# Fitting a minibinder to the zinc uptake regulation protein

A leucine on a helix of the zinc uptake regulation protein from Gammaproteobacteria offers a greasy foothold within a mostly helical site that also holds threonines, serines and glutamates. This protein is our target, and the binder is an 80-residue miniprotein. Nothing here is measured: every structure and every effect on binding is a prediction.

Target sequence: MTYHAQKDSVRNLSMTTQKVERVITHAKDRCMQSGARLTPKRETLLALLVTADKPLSPYELVDQYNATTDARMPANSAYRILDFLVGIDLVHKLRSVNKYIACSHITCDHDHAIPQFLICRECSRVNEIMVDEALIKALHNSVADAGYSLMNSHLEIDCLCDRCTK

Starting binder sequence: GLSLEEKERELFRTLKKELSPGKYVVLRQIVKKLRREGQEEKIEKFMKKYLKALAQKPSKAERKKIVEEAIEYLFSPRGQ

Predicted complex (target, then binder):
Amino acid sequence: MTYHAQKDSVRNLSMTTQKVERVITHAKDRCMQSGARLTPKRETLLALLVTADKPLSPYELVDQYNATTDARMPANSAYRILDFLVGIDLVHKLRSVNKYIACSHITCDHDHAIPQFLICRECSRVNEIMVDEALIKALHNSVADAGYSLMNSHLEIDCLCDRCTK
Amino acid sequence: GLSLEEKERELFRTLKKELSPGKYVVLRQIVKKLRREGQEEKIEKFMKKYLKALAQKPSKAERKKIVEEAIEYLFSPRGQ
Repeated sequence: MTYHAQKDSVRNLSMTTQKVERVITHAKDRCMQSGARLTPKRETLLALLVTADKPLSPYELVDQYNATTDARMPANSAYRILDFLVGIDLVHKLRSVNKYIACSHITCDHDHAIPQFLICRECSRVNEIMVDEALIKALHNSVADAGYSLMNSHLEIDCLCDRCTK
Repeated sequence: GLSLEEKERELFRTLKKELSPGKYVVLRQIVKKLRREGQEEKIEKFMKKYLKALAQKPSKAERKKIVEEAIEYLFSPRGQ
């Protein structure tokens, strides 16, 4: 892309603001449905994950929280909030790298297209793809035919990205 | 008085009280990116404008408008 970088940076920030606002609105509704509250700390951590350009470890998230809020969040508080956000499907834990990423489909929450996570094992880039419901159903049926139940709606797939294969 | 760094800290402390947590995060990320791009003068103008407006002890509605205008200024293209 050979655009004007400054213009793109400002436009990207504006789009990020709109995304964060929509995500927070949806998150409040989901919390209410589960009998919980999106507290200021929960909202702040979710917003940090939404605005991040990469998955964050709990320690990276605490560092960003403290830098942003001029506060001092204990690590155990971050783990509890992350567990909460994962439990209501606002955040995904990427177990293979022990990092967290905001769900890119929080506002559209459809089961007909389920995201899968592609993790480049050379550069650590993570990308999310939408896989057709028919393919996911076929995977589920194959797992069931083998006598197992698929416990996760998404997979972490070890890959090499185009940059690392060239 | 206060140093520029101390004035900045006080300003963000005030904005944290007036913005939702999500908007506050986005504001801090915008300022961080502007500093990386070398636009310190834009950040300083934002701070002076907001501090000047707040010194006039605006009403609640006026404060909301001032905050919205300040955020829009930070989003504006460089060279405005």

That leucine is target L13, and binder I30, K33 and F75 all rest on it. From the binder's second helix, P21 meets target P40 and E43, V25 meets target T44, A47 and L48, and V26 meets target T17 and V20. Binder K16, Y24 and R28 hydrogen-bond to the target backbone between A67 and T69. Salt bridges join binder K23 to target E21 and binder R28 to target D70.

Each trial mutates the best binder so far, called the reference, and is compared with it.

## Trial 1: K16V, R28H, I30L and S76D

Our model suggests that K16V, R28H, I30L and S76D together hinder recognition of the target. No reliable pose emerges, so the new contacts are unknown. Valine cannot replace the hydrogen bond from binder K16 to target T69, and histidine may be too short to copy R28's bonds to target A67, T68 and D70. Either could contribute, and the starting design remains the reference.

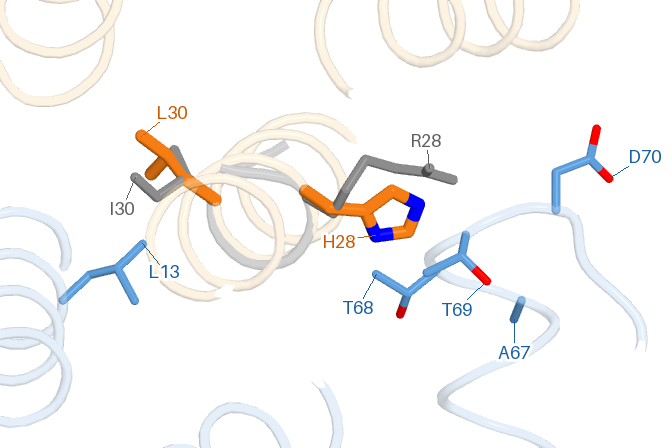
R28H and I30L with target L13, A67, T68, T69 and D70, showing old side chains in gray, new ones in orange and target residues in blue. These views use one predicted model apiece and draw its polar contacts as dashes; the description keeps to bonds found in a majority of the models.

## Trial 2: K16Q

Think of K16Q as a predicted upgrade to binding. Glutamine, in the binder's first helix, still lies against target T69 but lacks lysine's hydrogen bond to that backbone. Elsewhere, binder P77 settles on target V10 while binder F75 leaves target S14. These contacts do not readily explain the gain, although a neutral side chain may be easier to bury than a charged one. K16Q joins the reference.

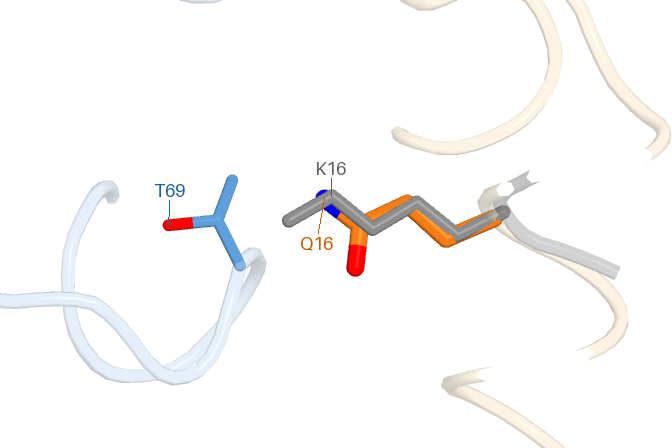
K16Q beside target T69.

## Trial 3: R9A, S20Q, I30K and K33H

The thing to know about R9A, S20Q, I30K and K33H is that they weaken the modelled interaction with the target. Binder I30 and K33 both cover target L13, with K33 also reaching target S9, but neither replacement holds a steady contact and the pose shifts. Uncovering the leucine is a plausible cost, since binder positions 9 and 20 only graze the target to begin with. The set is dropped.

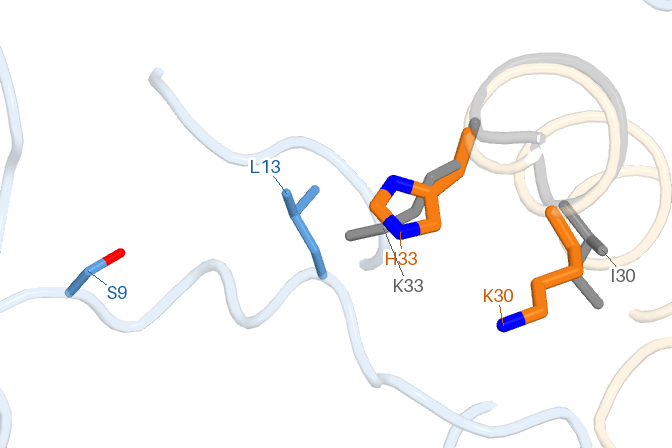
K33H and I30K near target S9 and L13.

## Trial 4: G22A, K33E, Y73I and G79S

In this model, G22A, K33E, Y73I and G79S appear to leave the binder better at binding the target. Binder A22 keeps its backbone hydrogen bond to target E43, and its methyl group adds packing against target I24 and E43. Alanine also favors a helix more than glycine does, making it an attractive but unproven explanation.

Binder E33 stays on target L13, F75 gains contact with target L13 and S14, and P77 leaves target V10. Binder positions 73 and 79 make no lasting contact. All four mutations are carried forward.

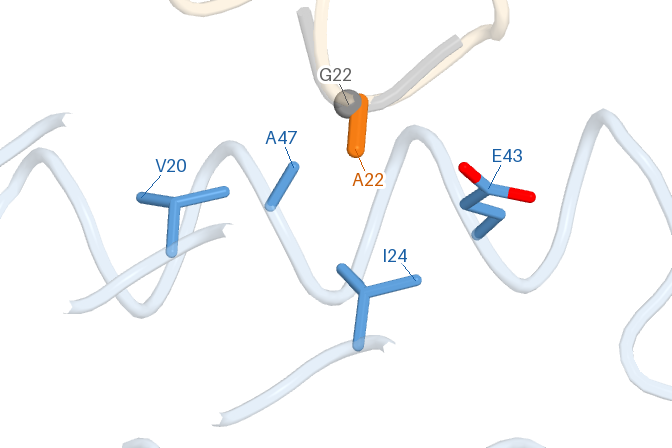
G22A among target V20, I24, E43 and A47.

## Trial 5: L4E, K17E, E33K and V67A

After L4E, K17E, E33K and V67A, the binder is expected to roughly match the reference in affinity. Only binder position 33 touches the target, and lysine lies on target L13 as glutamate does. This suggests that the carbon stem matters more than the charge at its tip. Binder F75 loses its packing on target L13 and S14 without an evident net cost. The reference stands.

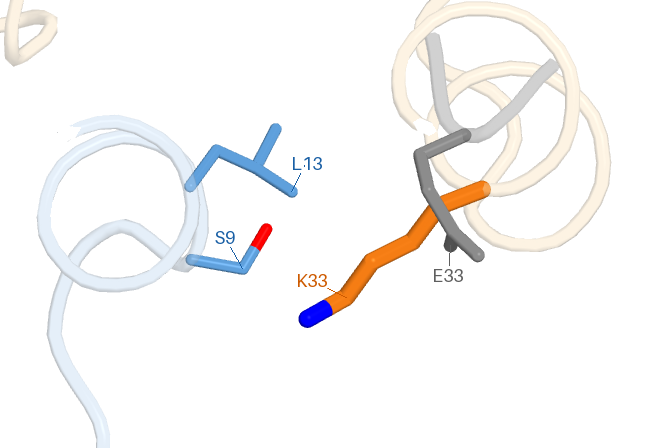
E33K near target S9 and L13.

## Trial 6: E44R

E44R may render the binder about as potent at binding the target as the reference, by prediction. Position 44 lies in the binder's third helix, and neither side chain engages the target steadily. The charge reversal presumably has no partner to attract or repel, and it is not kept.

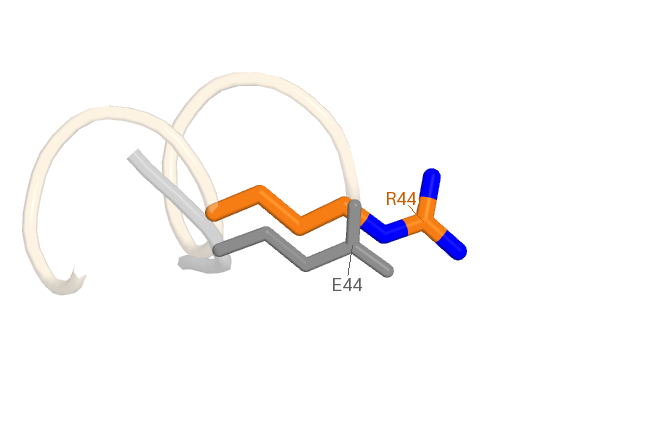
E44R, with no target residue close enough to draw.

## Trial 7: Q16M, A22E, V25N and E37D

Our model suggests that Q16M, A22E, V25N and E37D severely hinder recognition of the target. The variant has no dependable pose. At binder position 22, glutamate would bring bulk and negative charge against target E43, while asparagine at 25 would put a polar amide on target A47 and L48. The shorter D37 might also miss the hydrogen bond to target S9. Blame cannot be divided, and the set is discarded.

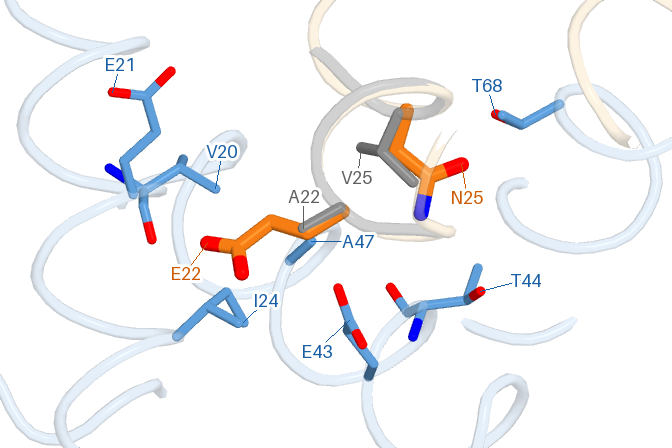
A22E and V25N laid onto the reference pose, with target V20, E21, I24, E43, T44, A47 and T68.

## Trial 8: I43V

Think of I43V as a neutral mutation for predicted binding. It trims one carbon from a residue in the binder's third helix that has no stable target contact before or after. The fold apparently tolerates the smaller side chain, but the reference keeps isoleucine.

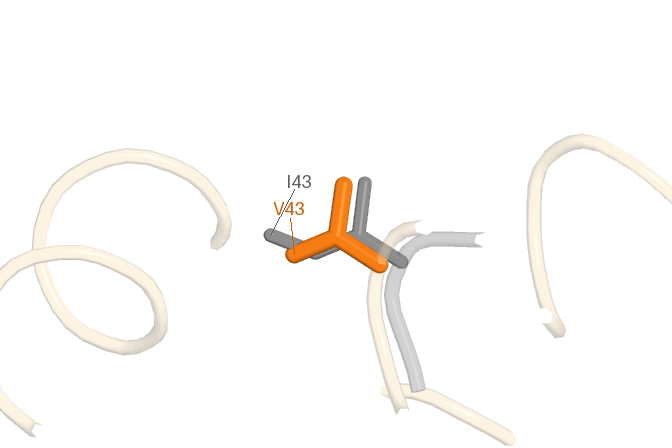
I43V, with no target residue within drawing range.

## Trial 9: Y24L, V25I, R28Y and R78V

The thing to know about Y24L, V25I, R28Y and R78V is that they greatly weaken the computed interaction. Binder L24 still meets target T68, but I25 trades target T44 for T51. Binder Y28 lies across target Q64, A67 and T68 without arginine's hydrogen bond to the T68 backbone.

The pose shifts, so that binder A22 loses target I24 and its bond to E43, and binder P21 loses target P40. New hydrogen bonds to target D70 and E21 apparently fail to compensate. None of the mutations is retained.

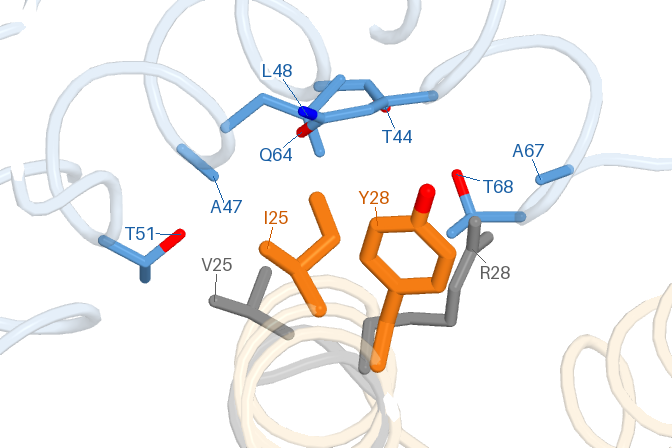
V25I and R28Y with target T44, A47, L48, T51, Q64, A67 and T68, the old binder laid onto the new pose.

## Trial 10: R78A

In this model, R78A appears to leave the binder no better or worse at binding the target. Arginine here, in the binder's fourth helix, has no steady partner, and alanine merely brushes target Q6. The long charged side chain seems dispensable, though the reference is unchanged.

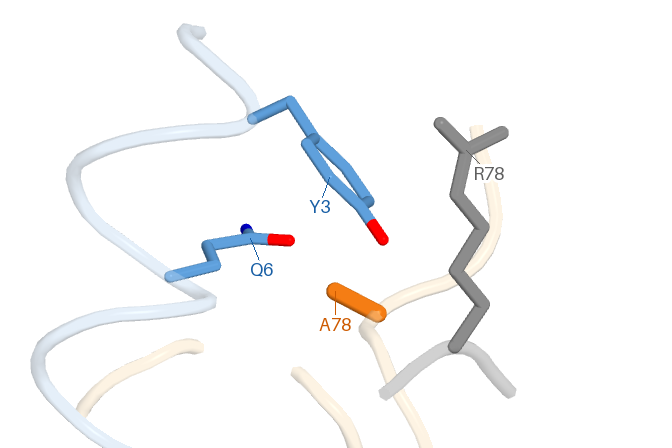
R78A near target Y3 and Q6.

## Trial 11: I30W

After I30W, the binder is predicted to lose affinity relative to the reference. Tryptophan packs on target L13 just as isoleucine does, while binder F75 loses target S14. The large ring may disturb the fit of neighboring side chains. Leucine and lysine here also belong to losing sets, which is consistent with a preference for isoleucine's particular shape. I30 stays.

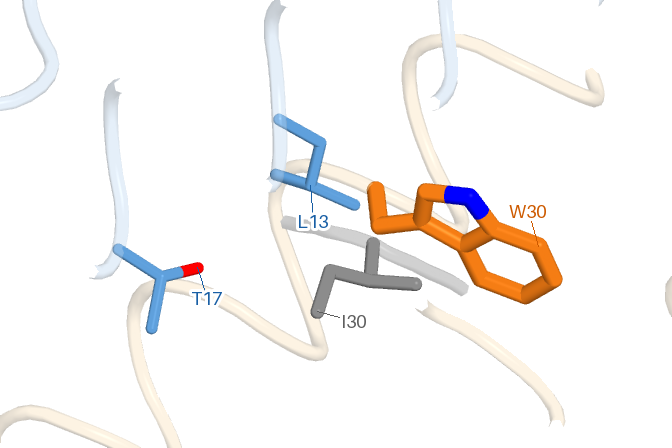
I30W beside target L13 and T17.

## Trial 12: P21Y, K23R, V26I and S76A

P21Y, K23R, V26I and S76A may render the binder far less potent at binding the target, the model indicates. No trustworthy pose is found. In the reference, binder P21 fits against target P40, E43 and T44, and V26 against target T17 and V20. Enlarging both could hold the helices apart, whereas binder positions 23 and 76 have little contact to lose. The reference is retained.

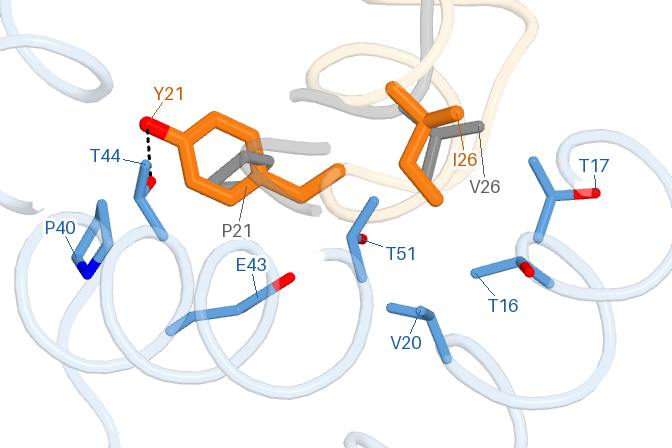
P21Y and V26I with target T16, T17, V20, P40, E43, T44 and T51.

## Trial 13: F75L, S76E, P77L and R78A

Our model suggests that F75L, S76E, P77L and R78A enhance recognition of the target. Binder L75 keeps nonpolar packing on target L13 and S14 but gives up T17, and binder Q16 gains a hydrogen bond to the target T69 backbone. Binder E76 and L77 have no steady contacts, while A78 grazes target Q6 and V10.

R78A is neutral alone, so the gain probably involves the other mutations. Removing a proline could steady the binder's fourth helix, for example. This variant becomes the reference.

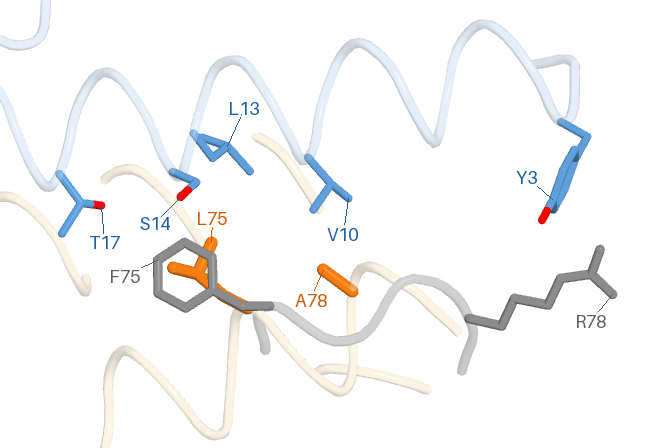
F75L and R78A with target Y3, V10, L13, S14 and T17.

## Trial 14: P21V, K23R, Y24R and Q80E

Think of P21V, K23R, Y24R and Q80E as a steep downgrade to predicted binding. The model cannot place this variant with confidence. The set removes binder P21's ring from target P40 and E43 and binder Y24's aromatic face from target T68, so lost shape complementarity is plausible. K23R also appears in trial 12 and cannot be cleared, despite K23's marginal contact. The set is dropped.

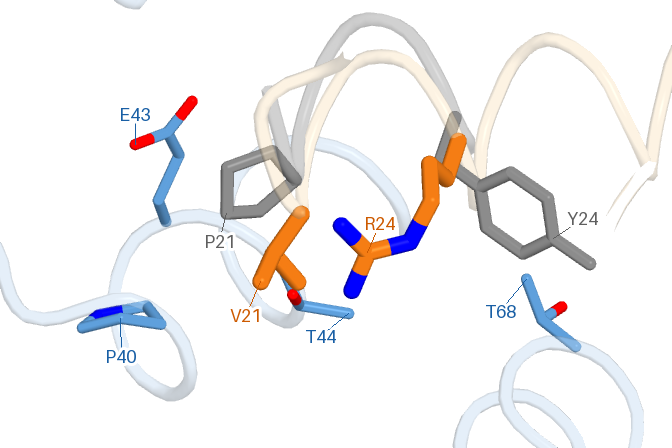
P21V and Y24R with target P40, E43, T44 and T68.

## Trial 15: K23I, E37K, I71T and A78G

The thing to know about K23I, E37K, I71T and A78G is that they sharply weaken the predicted interaction. Binder E37 packs on target M1 and hydrogen-bonds to target S9, whereas lysine, which cannot accept a hydrogen bond, only leans on S9. The other mutated positions have faint contacts at most. Farther away, binder Q16 leaves target T69 and binder R28 loses its bond to target A67, suggesting wider loosening. The reference holds.

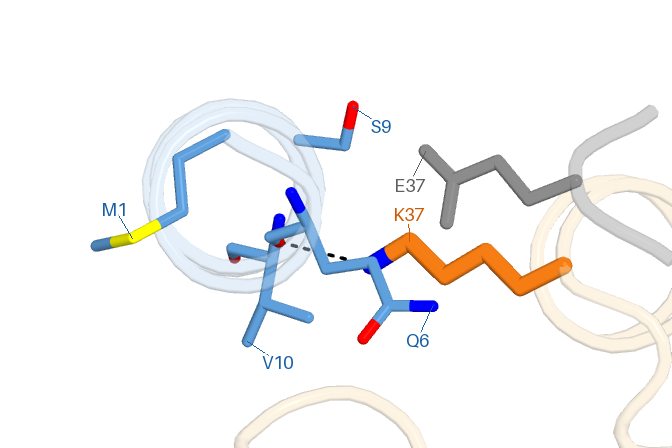
E37K near target M1, Q6, S9 and V10.

## Trial 16: Y24I, Q29E, E33M and I71V

In this model, Y24I, Q29E, E33M and I71V appear to leave the binder much worse at binding the target. Binder I24 scarcely reaches target T68, and again the bonds from binder Q16 and R28 to target T69 and A67 disappear. Binder M33 stays on target L13, while E29 keeps target T51 but brings a charge against L13. Binder V71 loses a faint touch on target T17. The lost tyrosine and the added charge are both suspects, and nothing is carried forward.

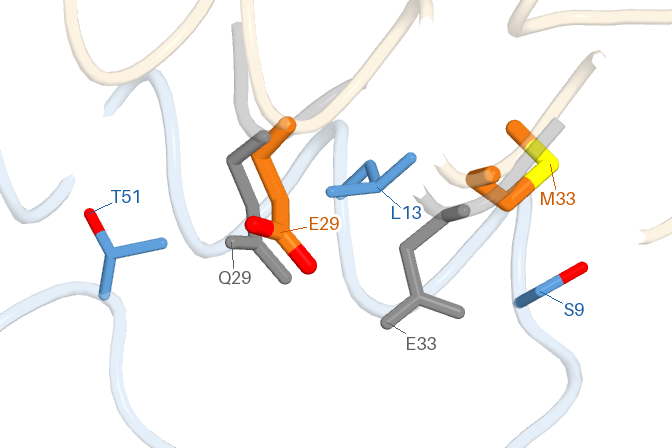
E33M and Q29E with target S9, L13 and T51.

## Trial 17: S20N, R28S, Q29T and L75S

After S20N, R28S, Q29T and L75S, the binder is expected to show a large loss in affinity relative to the reference. Binder S28 makes neither of arginine's bonds to target A67 and T68, T29 hardly reaches target T51, and S75 abandons target L13 and S14. Binder position 20 still only skims target E43. Shortening three contact residues probably leaves gaps, and the set is not kept.

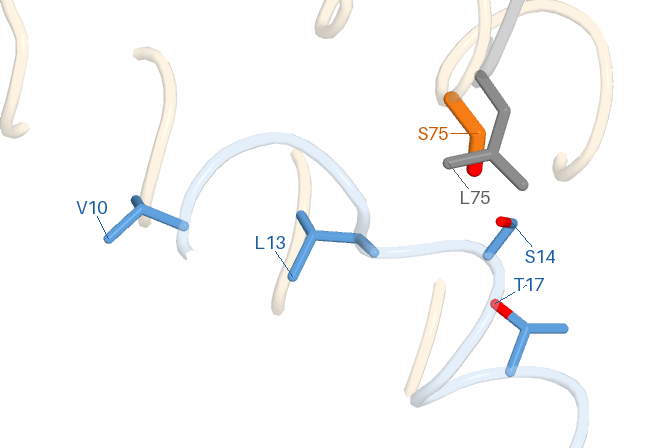
L75S near target V10, L13, S14 and T17.

## What the target wants

The best design is that of trial 13, which is predicted to bind far better than the start and has a confidently modelled interface. It carries K16Q, G22A, K33E, Y73I, F75L, S76E, P77L, R78A and G79S.

Final binder sequence: GLSLEEKERELFRTLQKELSPAKYVVLRQIVKELRREGQEEKIEKFMKKYLKALAQKPSKAERKKIVEEAIEILLELASQ

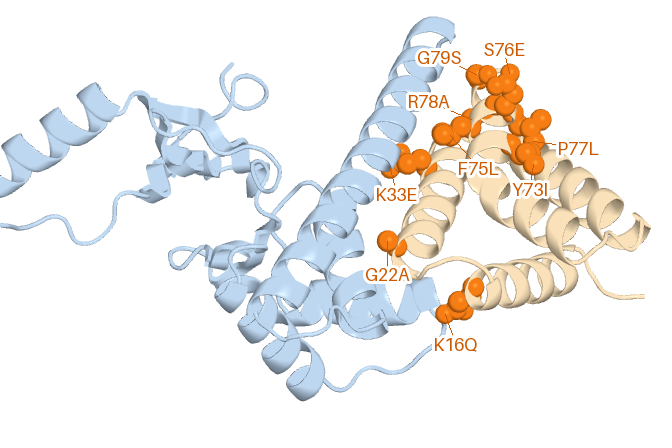
The final complex, with the target in pale blue, the binder in pale orange and side chains that differ from the start as orange spheres.

The predictions favor compact, nonpolar side chains along the binder's second helix: P21 against target P40 and E43, A22 against target I24 and E43, V25 against target T44, A47 and L48, and V26 against target T17 and V20. Target L13 is best covered by binder I30 and L75, helped by the stem of residue 33, where either charge seems acceptable.

Around this core, the predictions favor polar side chains with enough reach. Binder Q16 and R28 hydrogen-bond to the target backbone from A67 to T69, with Y24 lying on target T68. Binder Q29 meets target T51, and E37 bonds to target S9.

The changes to avoid are added bulk at binder positions 21, 22, 25, 26 and 30, polar groups in the nonpolar core, and shorter side chains at 24, 28 and 37. Most of this advice is inferred from grouped mutations. Among the substitutions tested alone, only K16Q and I30W move predicted binding, the first up and the second down.